Designing a minibinder against NAD(+) kinase

The target is NAD(+) kinase from a Gammaproteobacteria bacterium.

Target sequence: MLQWVDAALAGELEADRRQLLTASLHQADGRHAQAFALNDVVMQKHDTGRTLDFETRVNGHYVNTHTGDGIIVASATGSTAYALSCGGPIIEPHLEALVIAPICAHTLSDRPIVVSARSVIEIALHERPDTRANVICDGAILGSLVPGDRLETRTAGEHVTLLHPPAHDYYKILRSKLHWGRGSVER

Starting binder sequence: MRFRVFLVPFDPALADDPDNMDLLVPGVPDSPDIELRGYHTPIDVTEELYRRLRAVAEEALRR

A model of the two together, with the target as the first chain:
């Protein structure tokens, strides 16, 4: 925990800028909540809740309506987090793209979609009895989504700076951090 | 006044692995002074240490 602080003070770290996502929750009664996310914005049913019916729009254009457990909008940085577990691709951090990945427990026909980082993604629930979902940014609850509410995700104008050890190539870092080619139990 | 940096996991499922962490320094030029929530781990630091970390980040960005 203090090891890379020592390395930083010795000038041994490299800096990398990463774009943030902004999640905007617009409730039908006029309430509004907003948060940044580095990795992802997730709309997900409550643990004991019913399967959701929800529609996705990209730049105002209708994409589809799904029945399932939820959906992930991830930055390129977040493509290696929750979205990866749901079948999304790994996206190089500086590629200006977003991943839209259904939480895939219920259907094999739903594929992740990669869109321009300039896209505005809108998620809305369709009416079903007791329909309610959590909106989650980097694992923290922002609020609830119910029919009539609207969740918007877009790339923010803001960046953050990450410090990491010097790397000889991105794919070496990726192999090390994701344990590719090491089988299920190598520590 | 509180000065914070964040540990950011490459994969949140591996958040206990120190090799799976990057250091996020908020408030670097052209970046917001923001507080991340969720699975990011805040670390309180002294003002002196924050200023030094920020200076390191700014210099590294110029390379």
């Amino acid at each position: 925990m203090l090891q890379w602080v020592d390395a930083a003070l010795a000038g041994e770290l490299e800096a990398d800028r990463r774009q943030l996502l902004t999640a905007s929750l617009h409730q039908a009664d006029g309430r509004h909540a907003q948060a940044f996310a580095l990795n992802d914005v997730v709309m997900q049913k409550h643990d004991t809740g019913r399967t959701l019916d929800f529609e996705t729009r990209v730049n105002g254009h209708y994409v589809n309506t799904h029945t399932g457990d939820g959906i992930i909008v991830a930055s390129a940085t977040g493509s290696t987090a929750y979205a990866l577990s749901c079948g999304g691709p790994i996206i190089e951090p500086h590629l200006e793209a977003l991943v839209i990945a259904p939480i895939c427990a219920h259907t094999l026909s739903d594929r992740p979609i990669v869109v321009s980082a300039r896209s505005v993604i809108e998620i809305a629930l369709h009416e079903r009895p007791d329909t309610r979902a959590n909106v989650i940014c980097d694992g923290a609850i922002l609020g609830s989504l119910v029919p009539g509410d609207r969740l918007e995700t877009r790339t923010a104008g803001e960046h953050v700076t990450l410090l990491h050890p010097p790397a000889h190539d991105y794919y070496k870092i990726l192999r090390s951090k994701l344990h590719w080619g090491r089988g299920s139990v190598e520590r | 006044m509180r000065f914070r940096v964040f540990l950011v996991p490459f994969d949140p499922a591996l958040a206990d692995d120190p090799d799976n962490m990057d250091l996020l320094v908020p408030g670097v030029p052209d970046s917001p002074d923001i507080e991340l929530r969720g699975y990011h781990t805040p670390i309180d630091v002294t003002e002196e240490l924050y200023r030094r970390l920020r200076a390191v980040a700014e210099e590294a960005l110029r390379r």

All structures and changes in binding described here are computational predictions, not experimental observations.

1. What do F10M, L49Y and A60P do to the starting binder? Result: The calculation strongly disfavors this variant. Originally, binder Phe10 rests against target Thr80, Leu174, Lys177 and Leu178, while the binder helix sets Leu49 against target Val5 and Leu9, and Ala60 against target Ala15. The variant cannot be placed reliably on the target. Proline may disrupt the helix, and methionine may fill the aromatic site poorly, but neither effect is isolated.

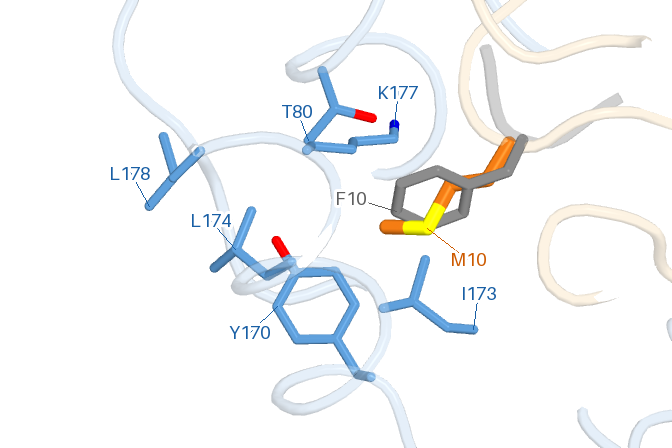
Binder F10M, with the old side chain in gray and the new one in orange, is shown among blue target residues including Thr80, Leu174, Lys177 and Leu178. Only one of the repeated predictions is pictured each time, with dashes for its possible hydrogen bonds; some don't hold up in repeat predictions, and the text doesn't count them.

2. How does the starting binder respond to N20D and V56F? Result: Predicted affinity is about unchanged, and the replacements are not kept. Binder Val56 only grazes target Ala8, whereas Phe56 lies against Ala8, Gly11 and Leu13. Binder position 20 loses a marginal contact with target Lys177. Gains may be offset by losses elsewhere, including the backbone hydrogen bond from binder Val25 to target Thr161.

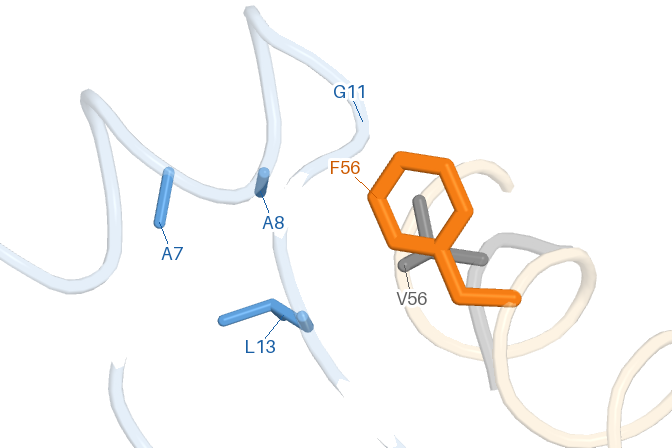
Binder V56F is shown with target Ala7, Ala8, Gly11 and Leu13.

3. What happens with Y39E, H40D and A57D? Result: The combination is predicted to be severely damaging. In the starting binder, Tyr39 hydrogen-bonds to target Asn39 and Asp138, His40 also bonds to Asp138, and Ala57 touches target Leu163. No dependable arrangement emerges for the variant. Plausibly, two new carboxylates near an aspartate and another against a leucine together cost too much in repulsion and lost hydration.

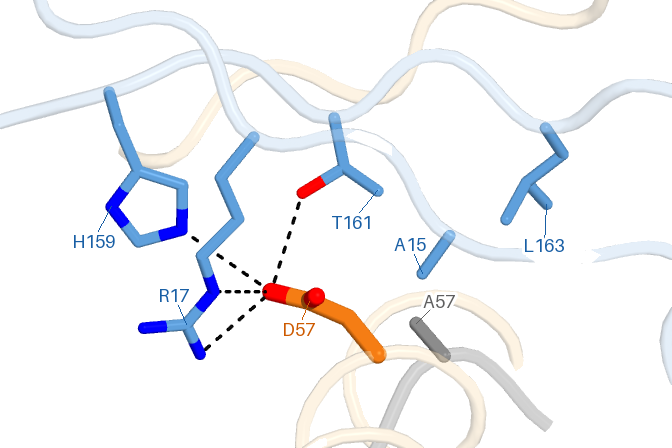
Binder A57D is shown with target Ala15, Arg17, His159, Thr161 and Leu163.

4. What is the effect of P12F, I43Y and R52A? Result: Predicted affinity decreases. Binder Pro12 sits against target Ala81, but Phe12 finds no lasting partner. Shortening binder Arg52 to alanine nearly removes its contact with target Leu9, while binder position 43 has no stable contact in either form. The lost packing may contribute, as may the loss of the hydrogen bond between binder His40 and target Asp138.

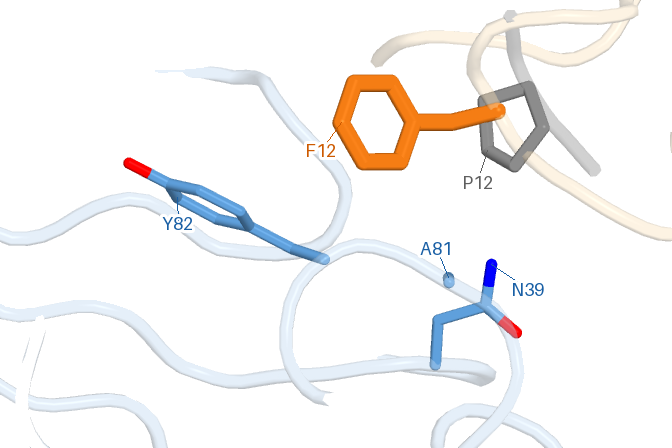
Binder P12F is shown with target Asn39, Ala81 and Tyr82.

5. How do Y39E and L61Y fare together? Result: They are predicted to be tolerated, without a gain, so the starting binder stays. Binder Glu39 gives up the tyrosine's hydrogen bonds and brings a like charge near target Asp138. On the binder helix, Leu61 contacts target Ala15, Arg17 and Thr161, whereas Tyr61 meets Arg17 and His159. Either the lost contacts matter little here or new packing compensates for them.

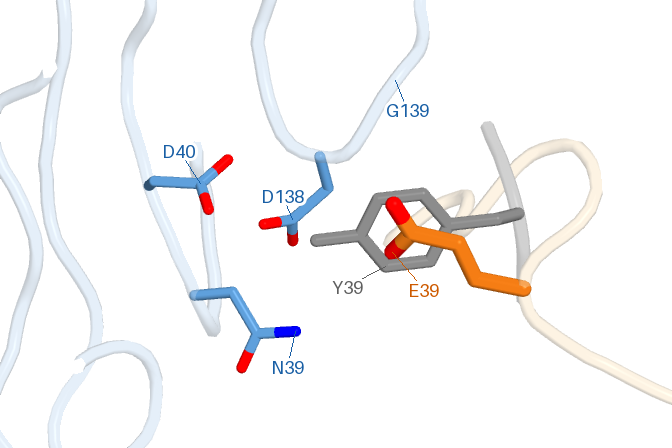
Binder Y39E is shown with target Asn39, Asp40, Asp138 and Gly139.

6. What follows from Y39H, I43V and A60V? Result: The calculation neither favors nor disfavors the variant, which is set aside. Binder His39 holds none of the tyrosine's contacts, and position 43 still has no regular partner. Binder Val60 keeps the contact with target Ala15 and adds Glu14. This suggests that Tyr39, despite its hydrogen bonds, is not essential to the starting binder.

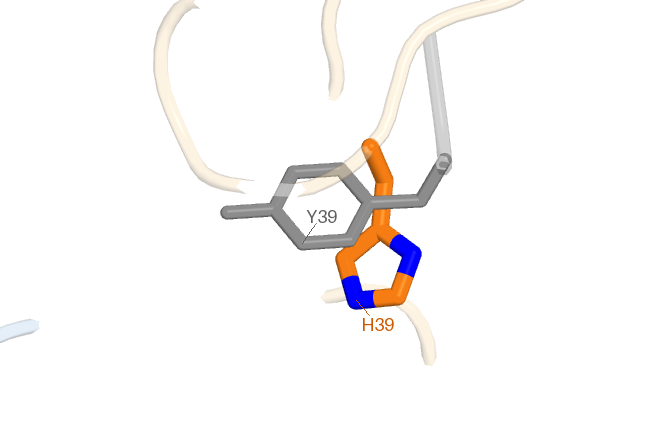
Binder Y39H is shown with the old binder laid onto the new pose and no target residue near enough to draw.

7. What do D11N, R37P and R52M change? Result: Predicted affinity stays roughly level, and none is carried forward. Two faint contacts become firmer: binder Asn11 hydrogen-bonds to the backbone of target Thr80, and binder Pro37 rests on target Ala140. Binder Met52 touches target Leu9 as arginine does, suggesting that this contact needs a long side chain more than a charge. Meanwhile, binder His40 loses its hydrogen bond to target Asp138.

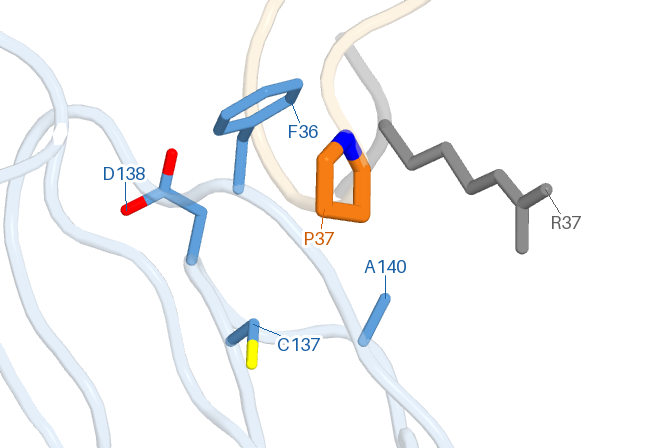
Binder R37P is shown with target Phe36, Cys137, Asp138 and Ala140.

8. How does the pairing of L24W and Y39Q perform? Result: It is predicted to diminish binding. Binder Leu24 originally fits against target Val160 and Leu162, and binder Tyr39 against the target loops around Asn39 and Asp138. The variant's placement is too uncertain to assign contacts. Since other replacements at binder position 39 can be tolerated, the bulk of Trp24 in this pose is the likelier cause.

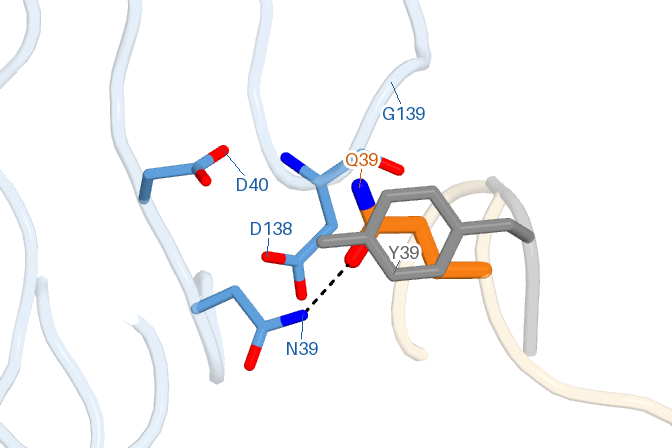
Binder Y39Q is shown with target Asn39, Asp40, Asp138 and Gly139.

9. What comes of L49Y with L61A? Result: The pair is predicted to be tolerated but brings no advantage, so it is not adopted. Binder Tyr49 preserves the packing against target Val5 and Leu9 and adds a hydrogen bond to Asp6. Binder Ala61 scarcely reaches target Arg17 and Thr161, which leucine covers. A gain at one end of the binder helix may balance a loss at the other.

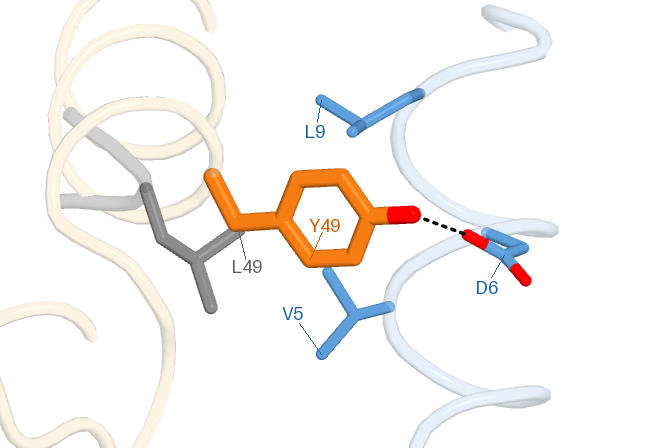
Binder L49Y is shown with target Val5, Asp6 and Leu9.

10. How do P9L and D17N affect the binder? Result: They are disfavored by the calculation. Neither binder position makes a persistent target contact before or after, so direct contacts do not explain the outcome. Binder Val25 loses its packing against target Leu163, and binder Tyr39 against target Gly139, which may reflect an indirect change in the binder's shape.

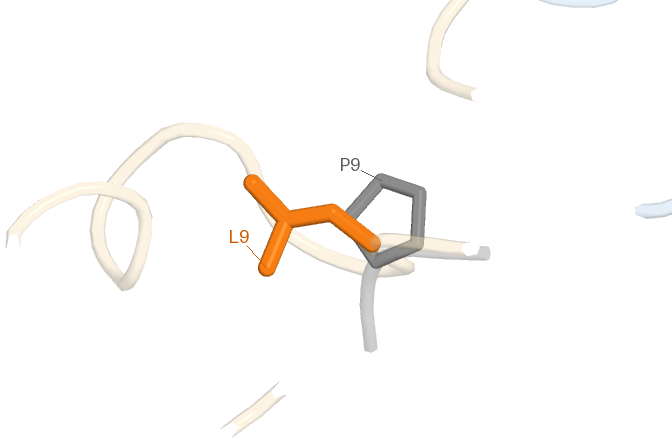
Binder P9L is shown with no target residue close enough to draw.

11. What happens with P26L and R37Q? Result: Predicted affinity increases greatly, and this variant becomes the best design so far. Binder Pro26 has no stable target contact, but Leu26 nestles against target Trp4, Val5 and Leu163. The pose shifts, and Leu26 takes over from binder Leu23 in forming a backbone hydrogen bond with target Leu163. Binder Val8 and Val25 also gain packing against target Leu162. Unlike proline, leucine has a backbone NH for strand pairing, and its side chain suits this nonpolar patch. Binder position 37 only skims target Asp138 and Ala140 in either form, so P26L is the probable driver, although it is not tested alone.

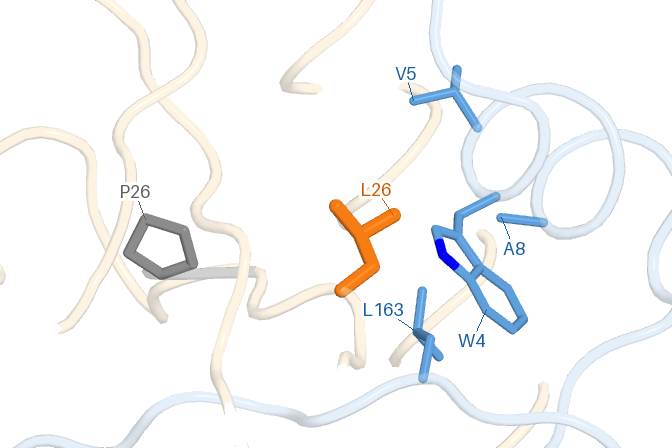
Binder P26L is shown with target Trp4, Val5, Ala8 and Leu163, with the old binder laid onto the new pose.

12. What do V25I and L26P do to this design? Result: They are predicted to be damaging. Binder Pro26 gives up the leucine's contacts and merely brushes target His159 and Val160. The pose shifts again: binder position 25 leaves target Leu162 and His164 and replaces binder Val28 as the backbone partner of target Thr161, while binder Leu23 pairs with target Leu163 once more. The original strand alignment thus returns even with Gln37 retained, supporting the inference that binder position 26 sets it.

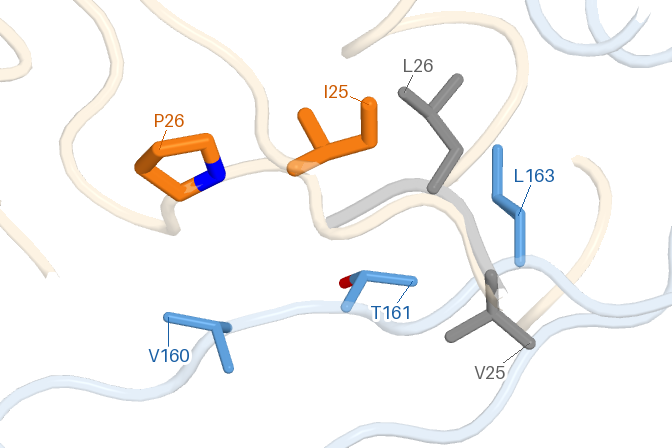
Binder L26P and V25I are shown with target Val160, Thr161 and Leu163, with the old binder laid onto the new pose.

13. How do L24F, V25S and T41I fare? Result: The variant is predicted to boost binding, and all three replacements join the best design so far. Binder Phe24 lies against target Trp4, which Leu24 hardly reaches in this pose. Binder Val25 touches target Leu162 and His164, whereas Ser25 stays against His164 and hydrogen-bonds to it. Binder position 41 has no lasting contact either way. Aromatic packing and a hydroxyl beside histidine plausibly both help, as may new hydrogen bonds from binder Asp30 and Arg54 to target Thr161, but their shares cannot be separated.

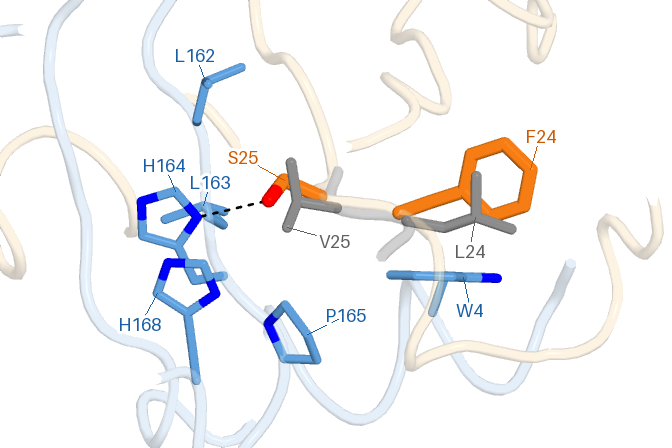
Binder V25S and L24F are shown with target residues including Trp4, Leu162 and His164.

14. What is the effect of D30L and Y39E? Result: Predicted affinity decreases relative to the best design so far. Binder Asp30 forms a salt bridge with target Arg17, hydrogen-bonds to Thr161 and lies against His159. Leu30 retains only the backbone hydrogen bond to that histidine. Binder Glu39 keeps hydrogen bonds to target Asn39 and Asp138 but sits near the negative charges of Asp40 and Asp138. Because Y39E is tolerated in variant 5, losing Asp30 seems the larger cost, though repulsion could matter more in the present pose.

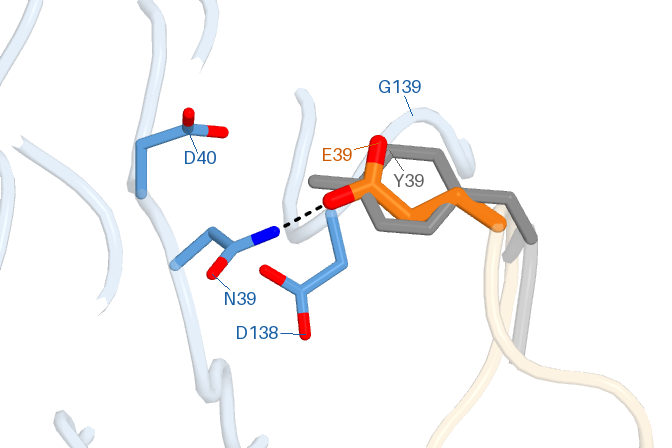
Binder Y39E is shown beside target Asn39, Asp40, Asp138 and Gly139.

15. What follows from L26E and A57I? Result: The calculation disfavors the pair. Binder Glu26 keeps the backbone bond to target Leu163 and the contact with Trp4, and adds hydrogen bonds to the backbone of target Gln3 and Trp4. However, it lacks the leucine's packing against Leu163, and binder Met21 and Phe24 both lose their hold on target Trp4. Binder Ile57 touches target Leu163 as well as the alanine's partner, Thr161. The new contacts apparently fail to repay the disruption of a nonpolar cluster.

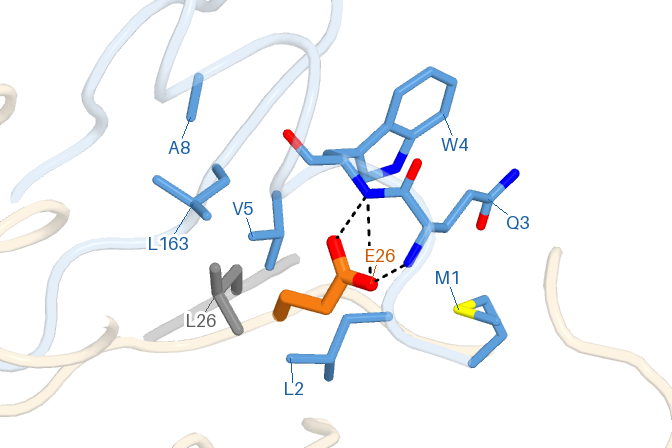
Binder L26E is shown with target residues including Leu2, Gln3, Trp4 and Leu163.

16. How does the design respond to E35I, G38V and L61M? Result: This variant is predicted to diminish binding and is not kept. Binder position 35 loses a slight contact with target Phe36, while Val38 presses against target Gly139 and Ala140, which glycine only grazes. Binder Met61 retains target Ala15 and Arg17 but not Asp16 or Thr161. Valine may distort a loop that relies on glycine's flexibility, consistent with neighboring binder Tyr39 losing its hydrogen bond to target Asn39, but no replacement is isolated.

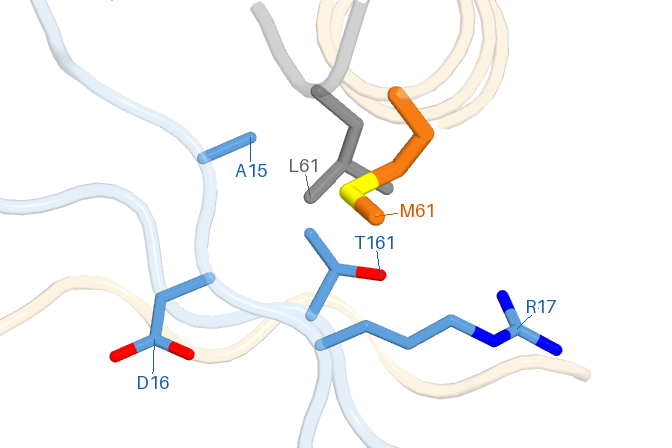
Binder L61M is shown with target Ala15, Asp16, Arg17 and Thr161.

The best design overall is variant 13, which carries L24F, V25S, P26L, R37Q and T41I and is strongly favored by the calculation over the starting binder.

Final binder sequence: MRFRVFLVPFDPALADDPDNMDLFSLGVPDSPDIELQGYHIPIDVTEELYRRLRAVAEEALRR

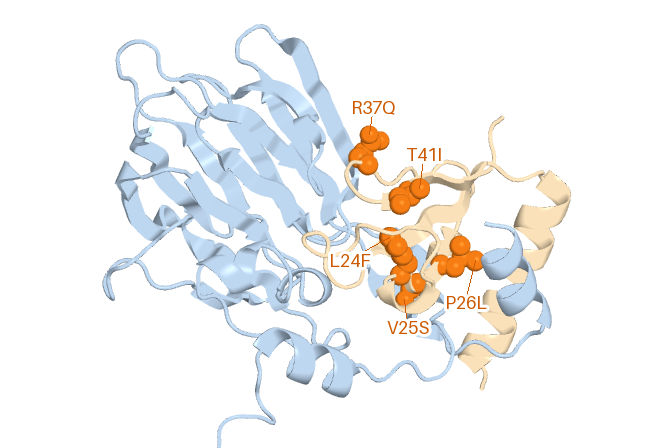
The whole final complex is shown with the target in pale blue, the binder in pale orange and the side chains that differ from the start as orange spheres.

Against this target, the predictions chiefly favor a binder that pairs its backbone with the target strand from His159 to Leu163, through binder Leu26, Val28 and Asp30. They favor a nonpolar residue with a free backbone NH at binder position 26, joined around target Trp4 by binder Leu7, Met21 and an aromatic Phe24. Beside this cluster, they favor matched polar groups: a small hydroxyl at binder position 25 for target His164, and a carboxylate at position 30 for target Arg17.

The favored design supports this core with nonpolar helix residues, binder Leu49, Leu53 and Val56 around target Leu9, and binder Leu61 against target Ala15 and Arg17. Binder Tyr39 and His40 meet target Asp138, although position 39 tolerates some change in the starting pose. Binder Gln37 and Ile41 are carried along without evidence of a benefit of their own.

The predictions argue against proline or glutamate at binder position 26 and against removing the charge at position 30. Proline within the binder helix, several acidic replacements facing target Asp138 and Leu163, and replacement of binder Gly38 also occur in disfavored variants. Each of these lessons is inferred from replacements made in combination.